# Substitutions in a minibinder against a bacterial DUF4258 protein

The binder covered a mixed surface on its target, a bacterial DUF4258 domain-containing protein: parts of two helices and the neighbouring loops, where hydrophobic side chains lay among charged ones. Nothing was measured at the bench; structures and effects on binding were all computed.

Target sequence: MTINDIQSKIKSKQYSFSDHAVKRMIKRAIYRHEVEDAINQGEIIEEYPDDKYSPSCLIYGKTSKGRDLHVQVSVPPTTVIITAYEPDPKEWLNCKIRR

Starting 89-residue minibinder: GGGNLKLPVEVPIPAKYKDKVEDALNKVGKFKVVPDDKEGRVYVTALDPSIKVPFVDAEEDEKTGELTLTLWRQNNEEVAKVKATLDKN

A model of the two together, with the target as the first chain:
Amino acid sequence: MTINDIQSKIKSKQYSFSDHAVKRMIKRAIYRHEVEDAINQGEIIEEYPDDKYSPSCLIYGKTSKGRDLHVQVSVPPTTVIITAYEPDPKEWLNCKIRR
Amino acid sequence: GGGNLKLPVEVPIPAKYKDKVEDALNKVGKFKVVPDDKEGRVYVTALDPSIKVPFVDAEEDEKTGELTLTLWRQNNEEVAKVKATLDKN
């Protein structure tokens, strides 16, 4: 699975948000368009092939206004936004590498 | 636990748009809007329980003062797009 495969699903609106992702986005004031921006500008920084319900990955990207986001997404055929948050610099070097 | 997300939801927009947001949202359904003065957000409650739009995206054009609101379902279906303007045209 590549970042291009995920971006294709995003651009064609063939994806959904989990209940968990919606709750996180509301609590952290992350708009839907910011998640799309981050994925469309982003890169896969970690892969979770053994995720409990389906394989997933973590994408790092910036929004159009420069906000740094992490977005966890299940891999196709079911593309679901699992969670979204701003990476904590105490846990992440340059938003990409776990400390 | 898992379950479908229920309204109300917080909409992270400036509180000065409260009345315009309520007017715009009621073009697509009956909504109640309450601001959170400390956070500059509004809460939105649909008065029809069949309305399931957990996302209200808000984008402001700083040059025109126009706020565009886009309502989305969790499955990423666009329900409506409405506009609100604070400034006199």

In the starting model, the binder's fourth strand laid Phe55 against target Phe17, Val22 and Met25, and Asp57 against target Arg32 and His33. A script made each candidate from the baseline, the best design up to that point.

## Val56→Ile

Val56→Ile seemed to enhance predicted affinity greatly, and entered the baseline. The valine, on strand 4, only grazed target Tyr31, and isoleucine made no persistent target contact, so the contacts did not explain the gain.

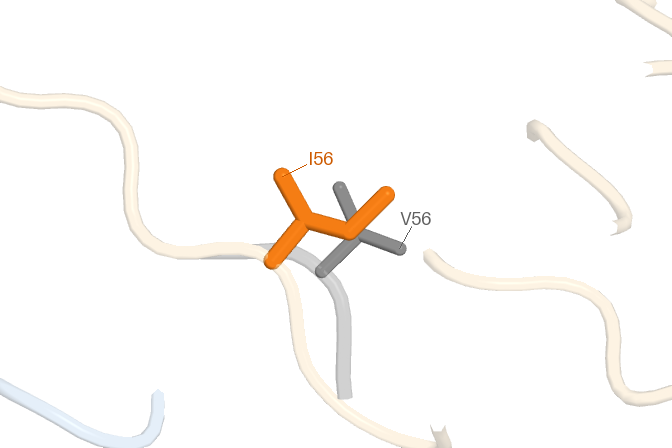
Val56→Ile, with the old side chain gray and the new one orange; target residues, blue in close-ups, were too distant to draw here. The close-ups each come from a single predicted structure, whose polar contacts are dashed; the text counts only contacts that most of the models share.

## Asp37→Glu

Swapped into the baseline, Asp37→Glu severely impaired predicted binding. Neither acid held a target contact from this loop, leaving the cost of the extra methylene unexplained.

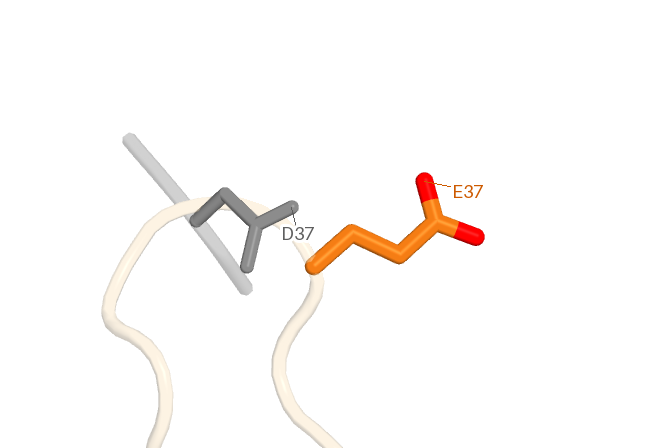
Asp37→Glu, with no target residue near enough to draw.

## Arg41→Met/Phe55→Leu

When Arg41→Met/Phe55→Leu went into the binder, modelled affinity fell sharply. On strand 3, methionine lost the arginine's contact with target Ala29. Leucine still met target Phe17 and Val22 but no longer reached Met25 or Arg32. Either loss could have been responsible.

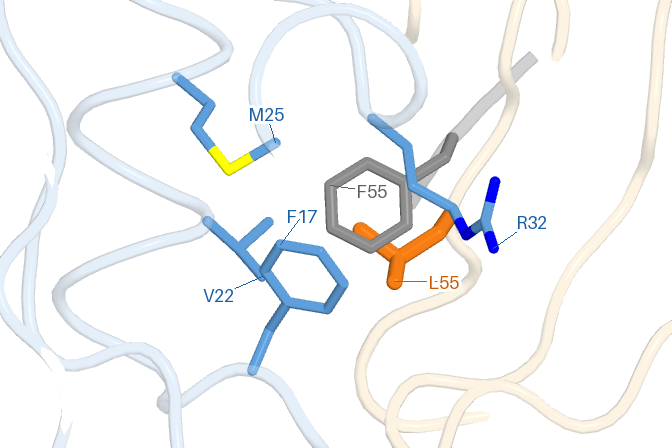
Phe55→Leu beside target Phe17, Val22, Met25 and Arg32.

## Trp72→Tyr

For the binder carrying Trp72→Tyr, predicted association was strongly disfavored relative to the baseline. The tryptophan, on strand 5, lay against target Lys13 and Arg32, whereas tyrosine kept only Arg32. The broader indole was probably needed to span both long side chains.

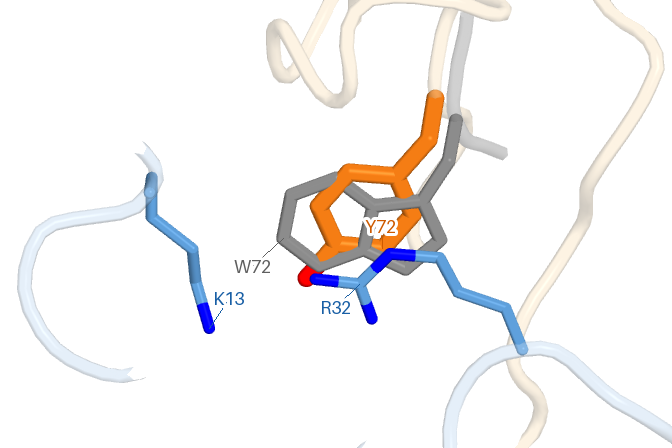
Trp72→Tyr beside target Lys13 and Arg32.

## Pro54→Asn

Pro54→Asn appeared to diminish computed affinity greatly. This strand 4 proline brushed target Val22 and Ile26, and asparagine brushed only Val22. Binder Leu5, Pro12 and Pro14 lost packing, although Glu10 gained target Tyr31. A polar amide may have been a poor match for this hydrophobic patch.

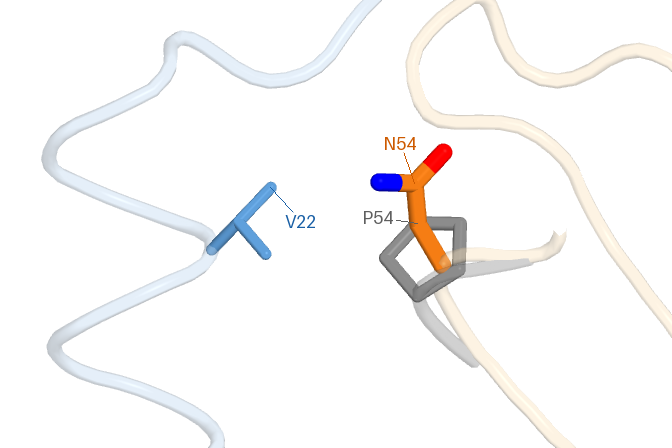
Pro54→Asn beside target Val22.

## Asp57→Glu

Introduced into the baseline, Asp57→Glu badly impaired modelled binding. Glutamate kept the salt bridge to target Arg32 and even added hydrogen bonds to Arg32 and His33, while binder Pro14 came off target Tyr31. The local contacts did not explain the penalty, though accommodating a longer acid may have strained the fit.

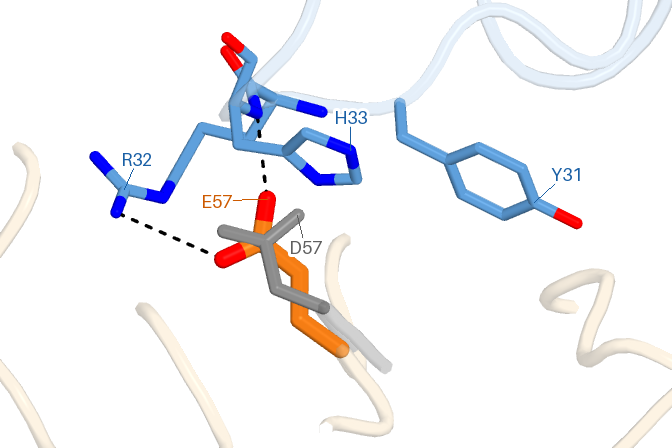
Asp57→Glu with target Tyr31, Arg32 and His33.

## Pro14→Trp

With Pro14→Trp in the binder, predicted affinity fell. Proline, in the first helix, had rested on target Tyr31. Tryptophan packed and hydrogen-bonded with both Tyr31 and Ala29, but binder Pro12 and Arg41 lost their respective holds on those residues, perhaps outweighing the gain.

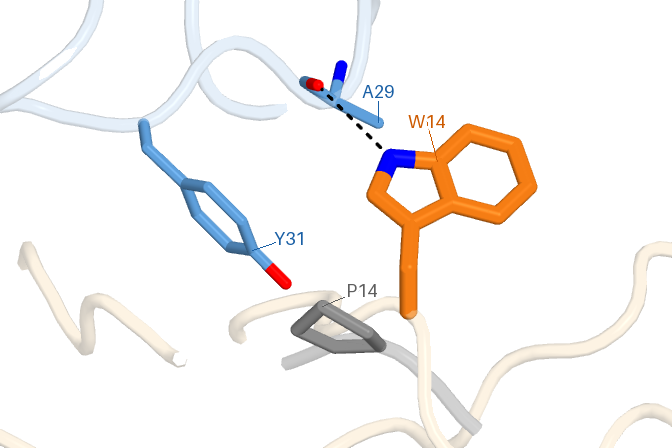
Pro14→Trp with target Ala29 and Tyr31.

## Pro14→Met

For the Pro14→Met candidate, computed association was heavily disfavored. Methionine gave up target Tyr31 and found no lasting partner. Binder Leu5, Pro12 and Arg41 also lost packing, while Leu7 gained target Ile26. Both replacements at position 14 disturbed other contacts, suggesting that the rigid proline helped organize this region.

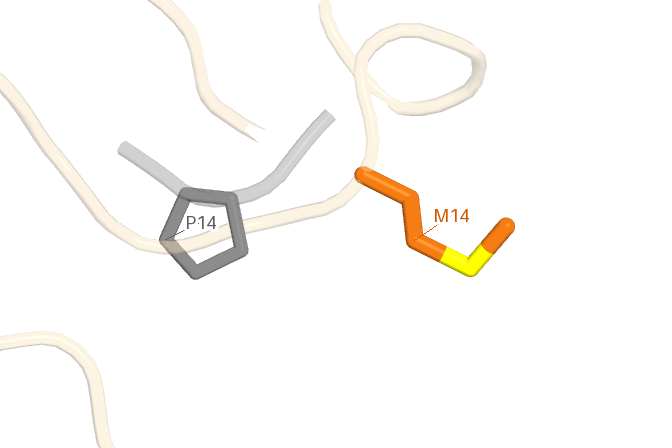
Pro14→Met, with the old binder laid onto the new pose and no target residue close enough to draw.

## Ile13→Asp/Pro54→Val

Ile13→Asp/Pro54→Val seemed to enhance predicted affinity, and the pair joined Ile56 in the baseline. In its loop, Ile13 had skimmed target Tyr31, whereas aspartate had no stable contact. Val54 packed against target Val22, which proline had only brushed.

The pose shifted: binder Leu5 moved from target Val22 to Ile26, binder Leu7 joined it, Pro8 reached target Ala29, and Pro12 left target Ile26 and Tyr31. A hydrophobic, strand-favoring valine made chemical sense, but neither substitution was tested alone.

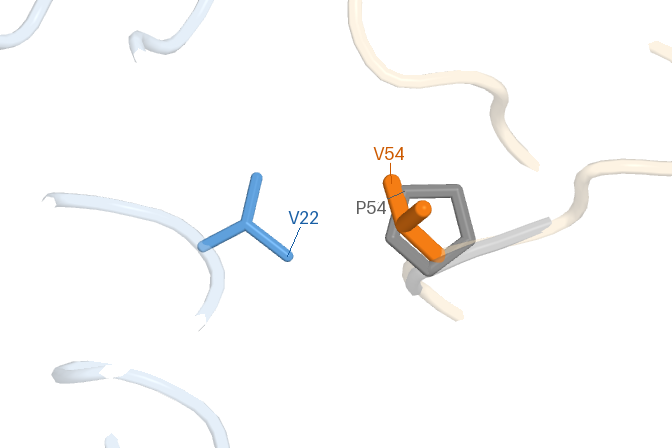
Pro54→Val beside target Val22.

## Pro8→Phe

Swapped into the new baseline, Pro8→Phe impaired predicted binding. From strand 1, proline sat against target Ile26, Ala29 and Tyr31, and phenylalanine added Met25 and Ile30. However, binder Leu7 lost target Ile26, and binder Asp57 left target His33 while gaining packing on Arg32. The larger ring may have pried those contacts apart.

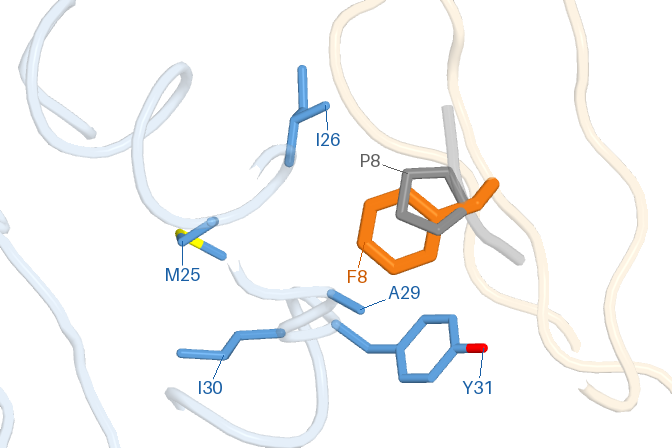
Pro8→Phe among target Met25, Ile26, Ala29, Ile30 and Tyr31.

## Phe55→Val/Asp57→Glu

When Phe55→Val/Asp57→Glu was introduced, expected affinity dropped steeply. Valine retained target Arg32 but lost Phe17, Val22 and Met25, while glutamate reproduced the aspartate's contacts. The lost hydrophobic packing was a likely cause, but glutamate alone had also been costly on the previous baseline.

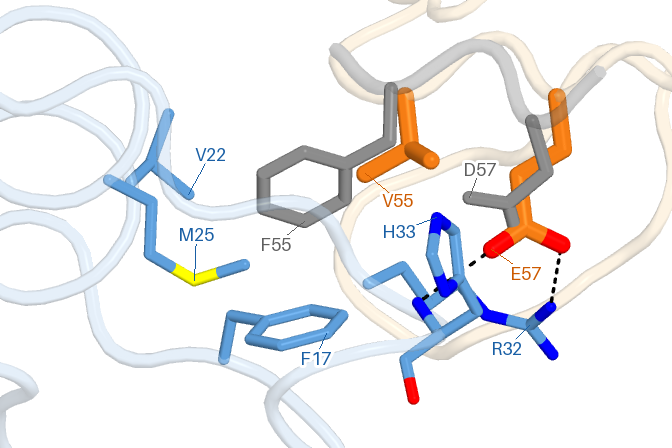
Phe55→Val/Asp57→Glu with target Phe17, Val22, Met25, Arg32 and His33.

## Phe55→Leu/Asp57→Leu

For the binder carrying Phe55→Leu/Asp57→Leu, modelled association was far less favorable than the baseline's. Leu55 fell short of target Met25. Leu57 still touched target His33 but could neither hydrogen-bond to its backbone nor form the salt bridge with Arg32. Binder Arg41 also lost its hydrogen bond to target Tyr31. The substitutions' effects could not be separated.

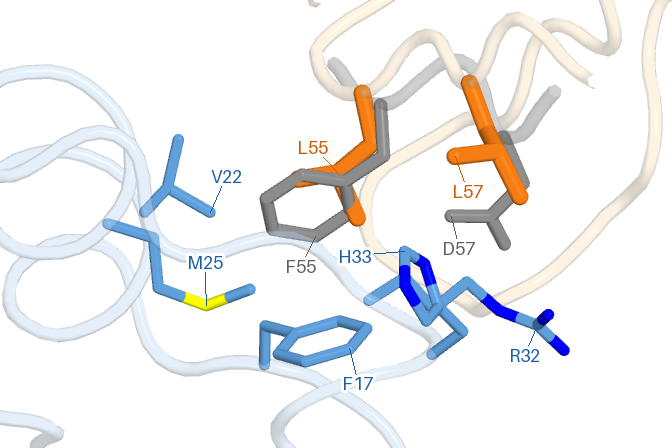
Phe55→Leu/Asp57→Leu with target Phe17, Val22, Met25, Arg32 and His33.

## Phe55→Val/Asn76→Leu

Phe55→Val/Asn76→Leu appeared to diminish predicted affinity drastically. Valine again kept only target Arg32. In the loop, Leu76 stayed on target Tyr15 and gained Lys13 but lacked the asparagine's hydrogen bond to Arg32. Binder Asp57 also disengaged from target His33, so both packing and polar losses may have contributed.

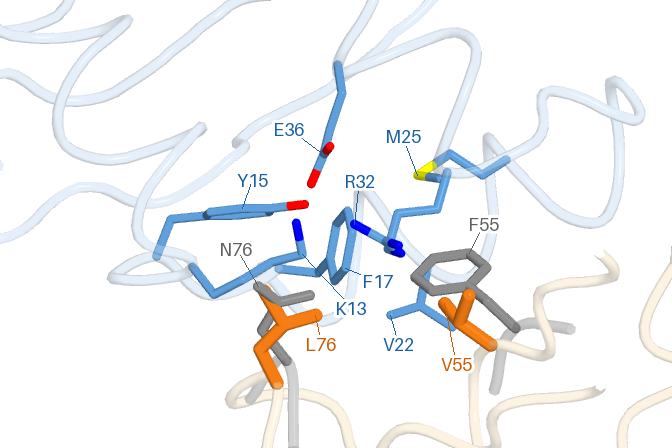
Phe55→Val/Asn76→Leu with target residues including Lys13, Tyr15, Phe17, Val22, Met25 and Arg32.

## Lys6→Arg

Placed in the baseline, Lys6→Arg did not appreciably alter predicted binding and was not kept. Both basic side chains merely grazed target Ile26 from a loop, consistent with a peripheral role. Binder Arg41 gained packing against target Ala29 without evident benefit.

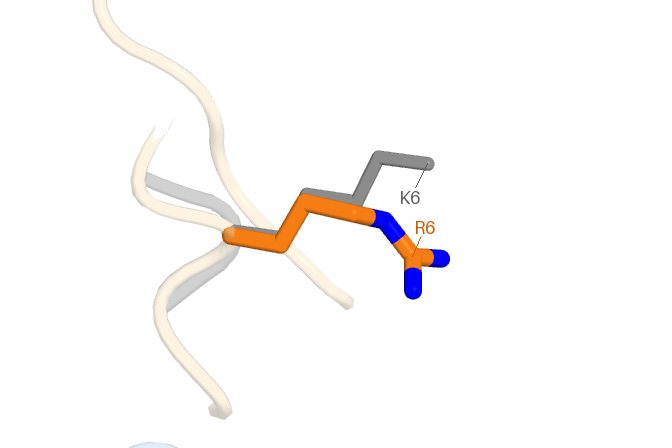
Lys6→Arg, with no target residue near enough to draw.

## Asp13→Leu

When Asp13→Leu went into the binder, computed affinity fell. Unlike aspartate, leucine lightly touched target Tyr31, and the pose shifted. Binder Asn4 and Leu5 gained backbone hydrogen bonds to target Asp19, and Leu5 returned to target Val22, but binder Leu5, Leu7 and Pro8 all left target Ile26. Aspartate may therefore have favored the baseline pose indirectly.

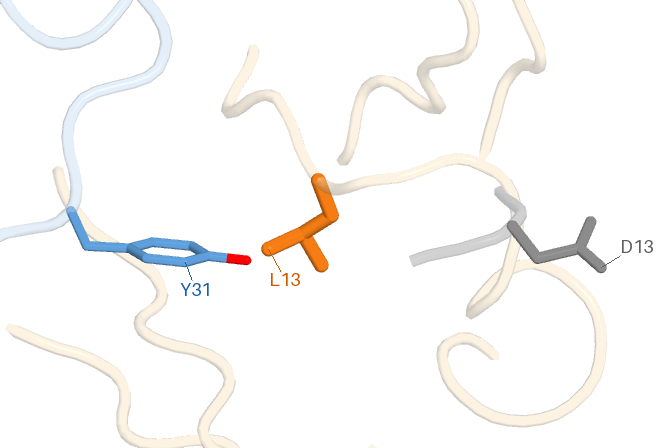
Asp13→Leu near target Tyr31, with the old binder laid onto the new pose.

## Asp57→Trp

For the Asp57→Trp candidate, predicted association was disfavored relative to the baseline. The indole lay against target Tyr31 and His33 but forfeited the Arg32 salt bridge and the His33 backbone hydrogen bond. Binder Glu10 and Arg41 also lost their polar links to target Lys65 and Tyr31. Aromatic packing apparently could not compensate.

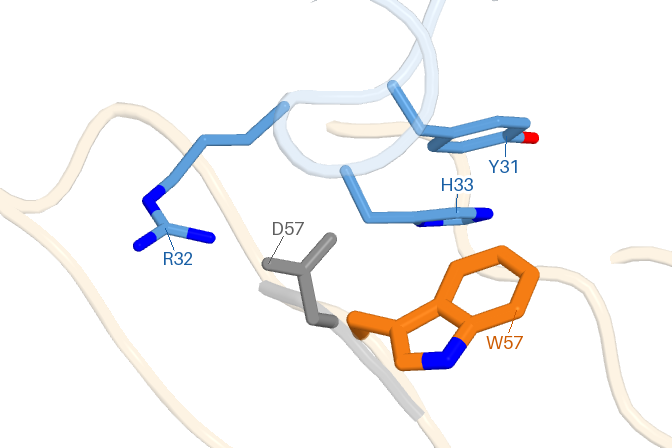
Asp57→Trp with target Tyr31, Arg32 and His33.

## Pro8→Trp

Pro8→Trp seemed to diminish modelled affinity greatly. Tryptophan kept the proline's partners, added target Ile30 and hydrogen-bonded to Tyr31. As with phenylalanine, though, binder Leu7 lost target Ile26 and Asp57 lost its bond to the target His33 backbone, again suggesting too much bulk.

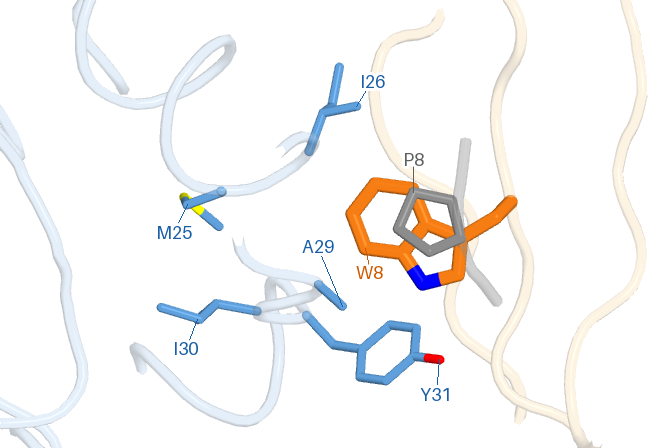
Pro8→Trp among target Met25, Ile26, Ala29, Ile30 and Tyr31.

## Pro8→Tyr/Arg41→Ile

Swapped into the baseline, Pro8→Tyr/Arg41→Ile severely impaired predicted binding. Tyrosine held target Ile26 and Tyr31 but lost Ala29, and isoleucine could not replace the arginine's hydrogen bond to Tyr31. Binder Leu7 and Asp57 came away from target Ile26 and His33, echoing the other aromatics at position 8, although Ile41 may have shared the blame.

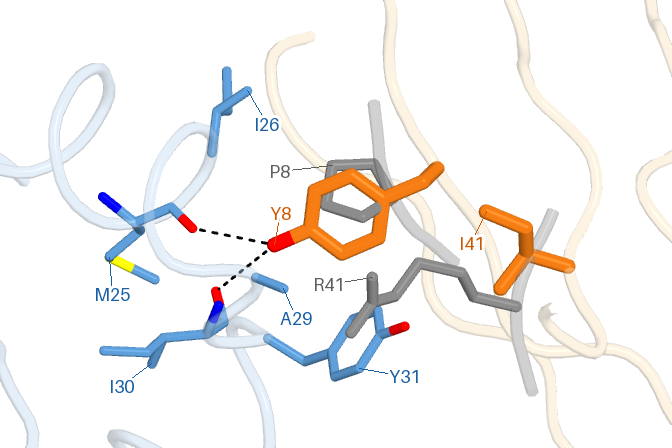
Pro8→Tyr/Arg41→Ile among target Met25, Ile26, Ala29, Ile30 and Tyr31.

## The design carrying Ile13→Asp/Pro54→Val/Val56→Ile

The best design overall combined Ile13→Asp/Pro54→Val/Val56→Ile. It was predicted to bind far better than the start, with a confidently modelled interface.

Final sequence: GGGNLKLPVEVPDPAKYKDKVEDALNKVGKFKVVPDDKEGRVYVTALDPSIKVVFIDAEEDEKTGELTLTLWRQNNEEVAKVKATLDKN

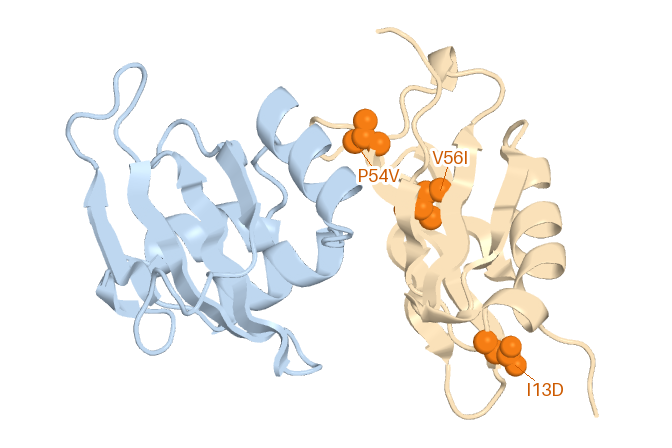
The whole final complex, with the target pale blue, the binder pale orange and side chains that differ from the start as orange spheres.

## What the predictions favored

The predictions favored large aromatics at binder positions 55 and 72: phenylalanine over target Phe17, Val22, Met25 and Arg32, and tryptophan across Lys13 and Arg32. At 57 they favored a short acid, aspartate, pairing with target Arg32 and the His33 backbone. Binder Glu10, Arg41, Gln74 and Asn76 supplied further polar contacts, though none was tested alone.

Around that core, the preferred design kept compact prolines at 8 and 14, with Leu5 and Leu7 on target Ile26. It also had isoleucine at 56, for reasons the contacts left open, and valine at 54 together with aspartate at 13.

The changes to avoid, by these predictions, were aromatics at 8, asparagine at 54, a longer or uncharged residue at 57, a smaller ring at 72 and, without explanation, glutamate at 37. Smaller aliphatics at 55 probably belonged with them, though they were tried only alongside other substitutions. Extra local contacts from a bulkier side chain repeatedly came at the expense of contacts elsewhere.